# Substitutions in a nanobody against a Bdellovibrio fimbrial protein

The target is a fimbrial protein from an unclassified Bdellovibrio.

Target sequence: MKSIKIAAALFSTLAVGTSAFAAYGPTGTLTISGVVAVVNELEVTATANATALNITGGETDKLVATVSEHSNNLNGYKIKMKSANGGQLVNTANSSVKTAYKLGYNGATKVTLSTGDTDMKTVNALTGLTTVSSNVNVDVTALATAAAGTYSDTITVSIVAN

Starting nanobody, numbered sequentially along the chain: QVQLQESGGGLVQPGGSLRLSCAASGLTFTRASRSWYRQAPGKERELVATTTGRGGIAQYADSVKGRFTISRDNAKNTVSLQMNSLKPEDTAVYYCNLFYQTIGEIYDYWGQGTQVTVSS

All structures and binding effects described here are computed predictions, and none has been measured.

## F99L

By the model's reckoning, the F99L variant is a far weaker binder than the starting design. F99, in the binder's CDR3, rests against target residues A46, T47 and A48. With leucine there, the nanobody has no reliable predicted placement on the target. Leucine is hydrophobic too, so the broad, flat ring may be what matters. The starting design remains the current lead.

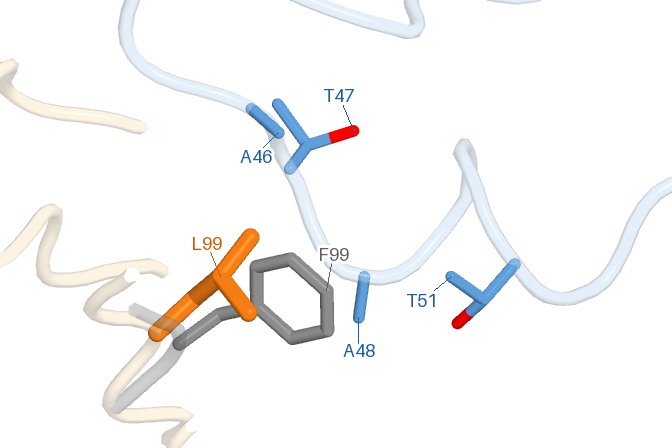
F99L laid onto the earlier pose, with the old side chain gray, the new one orange and target residues A46, T47, A48 and T51 blue. In every panel, a dashed line is a polar contact in that particular model; the discussion ignores those that don't recur across predictions.

## S33H

The S33H variant is predicted to show much weaker binding than the current lead. S33 in CDR1 hydrogen-bonds to the backbone of target A46, and the histidine version yields no convincing complex. A small hydroxyl can approach a backbone closely, where an imidazole ring probably lacks room.

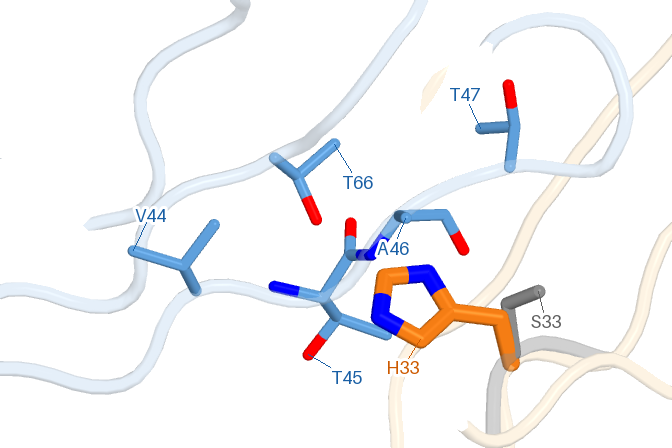
S33H laid onto the earlier pose, near target T45, A46 and T47.

## G55H/F99Y

The G55H/F99Y variant is predicted to gain affinity and becomes the current lead. In CDR2, G55 has no lasting contact with the target, whereas histidine reaches target T131. Tyrosine at binder position 99 preserves the ring's contacts with target A46, T47 and A48 and adds a hydrogen bond to T51, in a target helix. Either substitution could be responsible, or both.

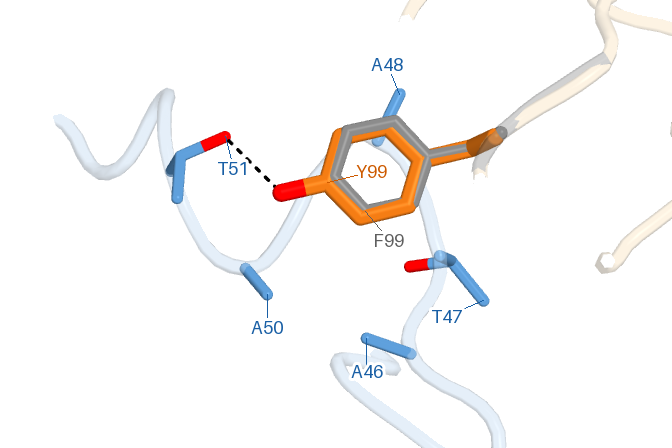
F99Y beside target A46, T47, A48 and T51.

## I106L

In the model, I106L is a weaker binder than the current lead. I106 in CDR3 sits against target T51, which leucine only grazes. The two side chains are isomers, so the position of the branch seems to matter here.

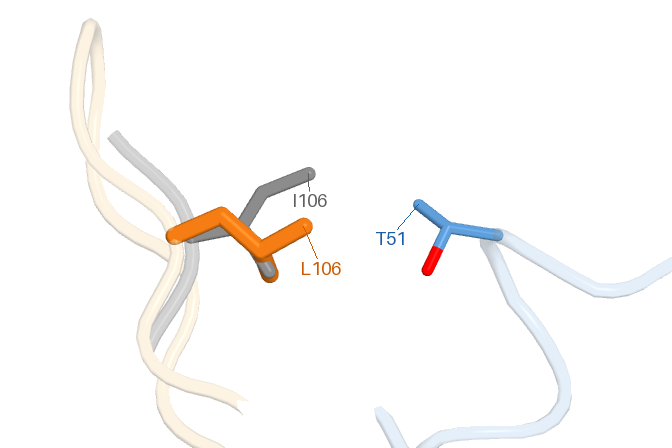
I106L beside target T51.

## R54I/H55A

The R54I/H55A variant is expected to bind more weakly than the current lead. Isoleucine at CDR2 position 54 retains the backbone hydrogen bond to target E43 and also leans on that residue, but it removes a positive charge beside an acidic side chain. Alanine trades the histidine's packing against target T131 for faint contact with S68 and T131. Both losses plausibly contribute.

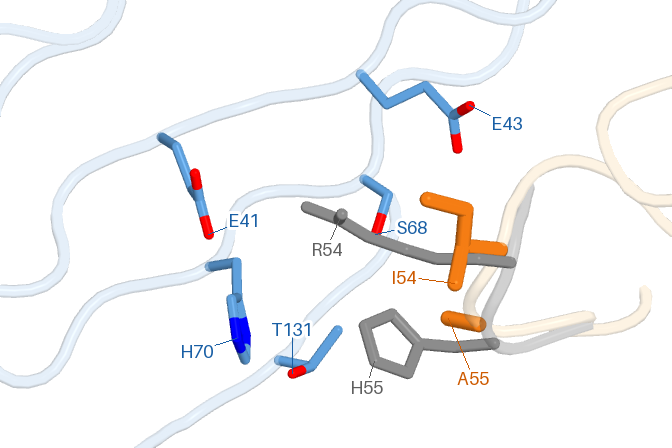
R54I/H55A with target E41, E43, S68 and T131.

## Y99S

The Y99S variant suffers a large loss of predicted affinity relative to the current lead. Where tyrosine covers target A46 through A48 and bonds to T51, serine leaves the model unable to settle on a binding arrangement. It still has a hydroxyl, but probably offers too little surface and reach.

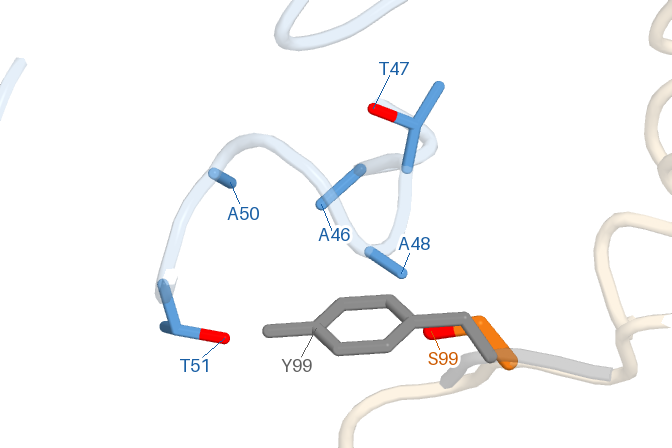
Y99S laid onto the earlier pose, with target A46, T47, A48 and T51.

## Y99M/I106H

As modelled, Y99M/I106H is a far weaker binder than the current lead. It replaces both the tyrosine lying across target A46 through A48 and the isoleucine against target T51, and no dependable complex emerges. Flexible methionine may be a poor stand-in for a rigid ring, though the polar histidine could share the blame.

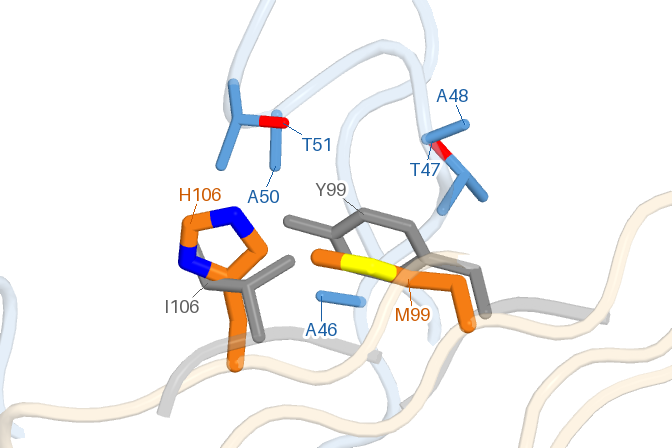
Y99M/I106H near target A46, T47, A48 and T51.

## R31Y/Q59L

The R31Y/Q59L variant is expected to show weaker binding than the current lead. R31 in CDR1 forms a salt bridge with target E43, while uncharged tyrosine merely brushes E43 and T45. Q59 in CDR2 lies against target N135, while leucine only skims L63, T66 and N135. Neither replacement finds a firm contact to offset the one it gives up, which may explain the decline.

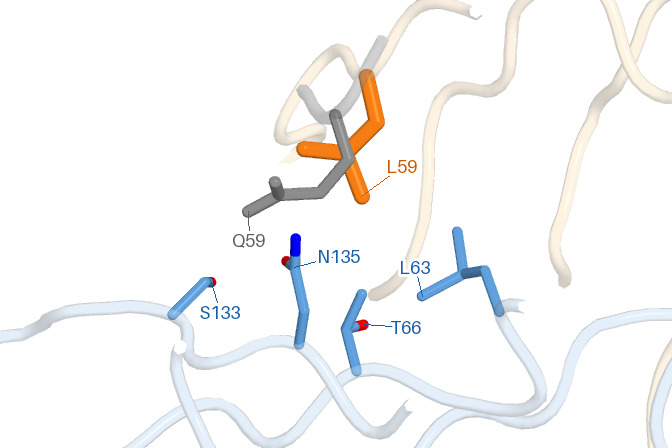
Q59L among target L63, T66, S133 and N135.

## Y99V

The Y99V variant is computed to lose much of the current lead's affinity, and its position on the target becomes uncertain. Short, branched valine probably cannot span target A46 through A48, and its side chain cannot hydrogen-bond to T51. Alongside the leucine and serine results, this points to a need for an aromatic ring.

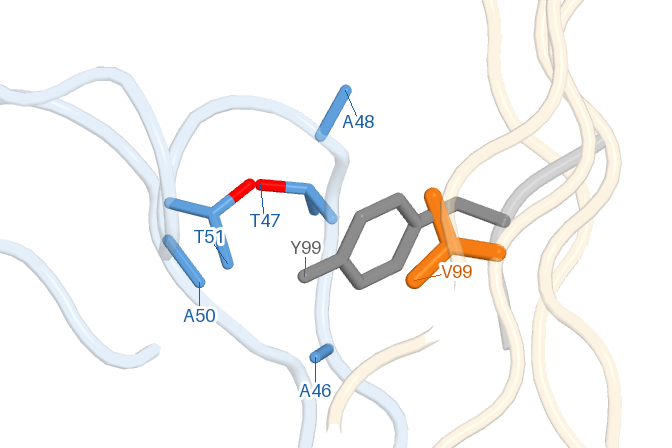
Y99V beside target A46, T47, A48 and T51.

## T52Y

The model makes T52Y a much weaker binder than the current lead. T52 in CDR2 nestles against target strand residues T45 and T66 and hydrogen-bonds to the latter. The tyrosine variant cannot be placed with any certainty, perhaps because its ring is too bulky for this close approach.

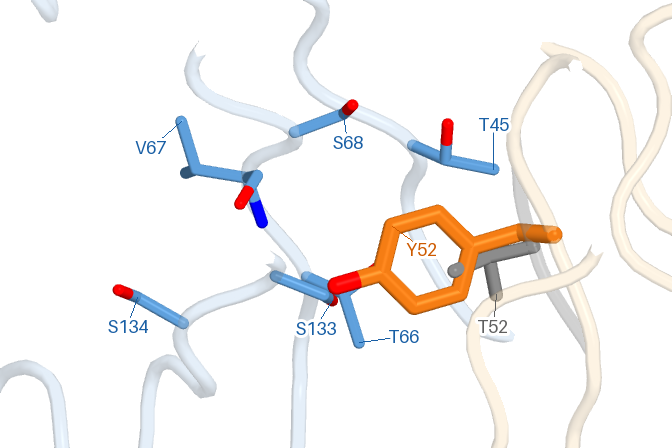
T52Y laid onto the earlier pose, near target T45, T66, S68 and S133.

## R54Y/N97T

The R54Y/N97T variant is expected to bind far more weakly than the current lead. Before the change, binder R54 makes a backbone hydrogen bond to target E43, and N97 in CDR3 hardly reaches target A48. Afterward there is no trustworthy complex to inspect. Lost charge or an altered CDR3 shape could be at fault, but the contacts cannot say which.

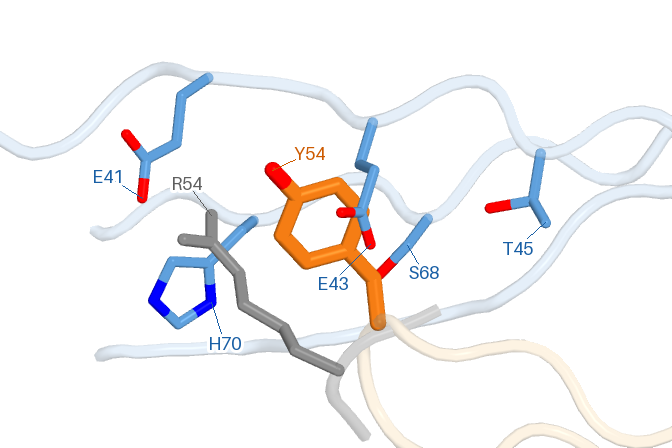
R54Y laid onto the earlier pose, near target E41, E43 and T45.

## I57F

The I57F variant makes a large gain in predicted affinity. Isoleucine at this CDR2 position contacts target S133, whereas phenylalanine lies along T131, V132 and S133. A flat ring appears well suited to covering this stretch of strand with its small side chains. I57F joins G55H and F99Y in the current lead.

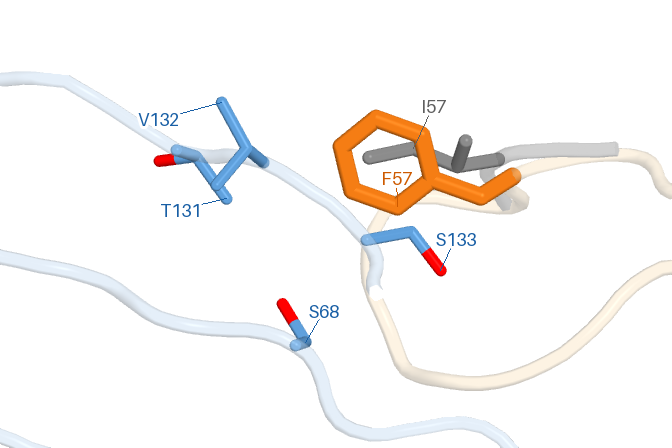
I57F beside target S68, T131, V132 and S133.

## A32Q/F57L

By the model's estimate, A32Q/F57L is a far weaker binder than the current lead. CDR1 position 32 only grazes target T45 with either residue. Leucine at 57 holds on to target V132 and S133 but lets go of T131.

Elsewhere, binder Y37 gains packing with target N49, binder H55 with target H70, and binder Q59 bonds to target S133, while binder T52 loses its bond to target T66. The missing ring is a likely cause of the drop, although A32Q cannot be cleared.

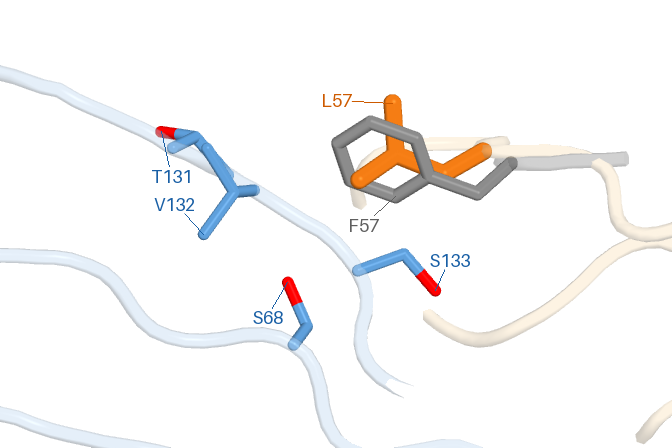
F57L beside target T131, V132 and S133.

## A32T/F57I

The A32T/F57I variant is expected to bind much more weakly than the current lead. Threonine at 32 stays as marginal to target T45 as alanine, and isoleucine shrinks the footprint of position 57 back to target S133. Binder S33 also loses its hydrogen bond to the target A46 backbone. Undoing the favorable I57F probably explains much of this, with A32T possibly adding to it.

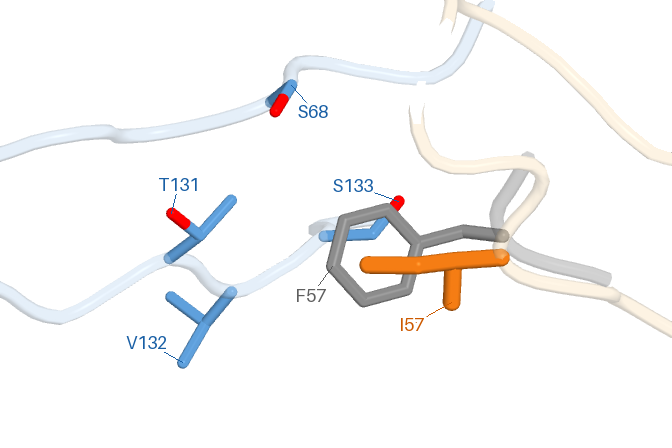
F57I beside target T131, V132 and S133.

## H55T

The H55T variant loses predicted affinity against the current lead. Histidine presses against target T131, while the shorter threonine makes only glancing contact with S68 and T131. The hydrogen bond from binder T52 to target T66 disappears, as does the backbone bond between binder R54 and target E43. Histidine may therefore help seat the whole CDR2 loop.

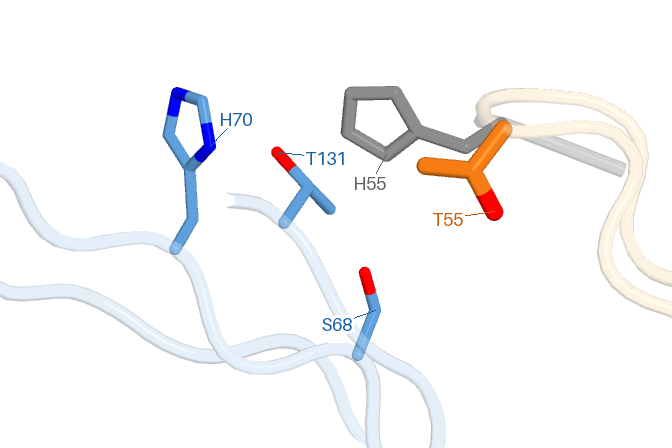
H55T near target S68, H70 and T131.

## T52D/Y100Q

By the model's reckoning, T52D/Y100Q is a stronger binder than the current lead, and both substitutions are kept. Aspartate at 52 stays against target T45 but gives up the packing and hydrogen bond with T66. CDR3 position 100 has no persistent target contact before or after.

Binder H55 gains a hydrogen bond to target S68, and binder Q59 exchanges a bond to target N135 for packing against L63. Binder R54 loses its backbone bond to target E43. These mixed changes do not clearly explain the improvement, and neither substitution can take the credit alone.

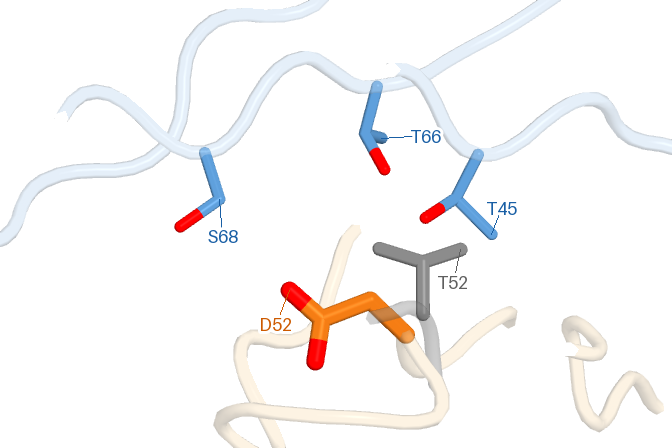
T52D with target T45, T66 and S68.

## The final design

The best design overall is T52D/G55H/I57F/F99Y/Y100Q. It is predicted to bind far more strongly than the starting nanobody, and its interface is modelled with confidence.

Final sequence: QVQLQESGGGLVQPGGSLRLSCAASGLTFTRASRSWYRQAPGKERELVATTDGRHGFAQYADSVKGRFTISRDNAKNTVSLQMNSLKPEDTAVYYCNLYQQTIGEIYDYWGQGTQVTVSS

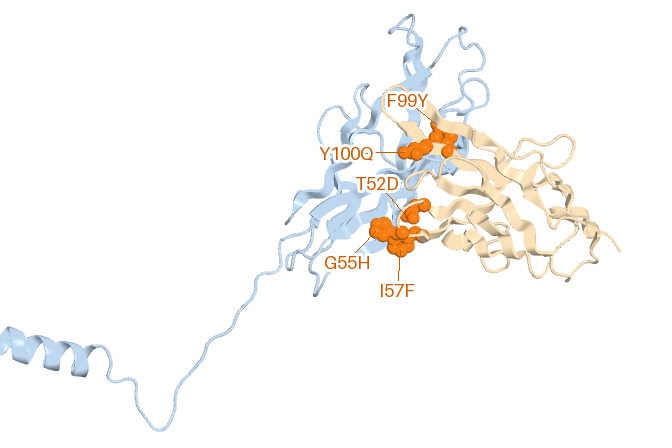
The final complex, with the target pale blue, the binder pale orange and the side chains of T52D/G55H/I57F/F99Y/Y100Q as orange spheres.

## What this target wants from a binder

The predictions favor rings laid over patches of small target residues. Binder position 99 does well with phenylalanine or tyrosine across target A46 through A48, with tyrosine also bonding to T51. Position 57 prefers phenylalanine along target T131 through S133, the clearest gain from a single substitution. Position 55 favors histidine beside target T131 and S68.

Around those rings, the predictions favor a small serine at binder position 33 for the target A46 backbone, a compact polar residue at 52 against target T45, and isoleucine over leucine at 106. Arginines at 31 and 54 form salt bridges with target E43 in the final model and look worth keeping, though they are only ever replaced alongside other residues. Framework residues Y37, L47 and W110 meet target N49, L63 and A48 respectively, and their preferences are untested.

The predictions argue most strongly against non-aromatic residues at binder positions 57 and 99, even hydrophobic ones, and against bulky rings at 33 and 52, where the target appears to leave little room.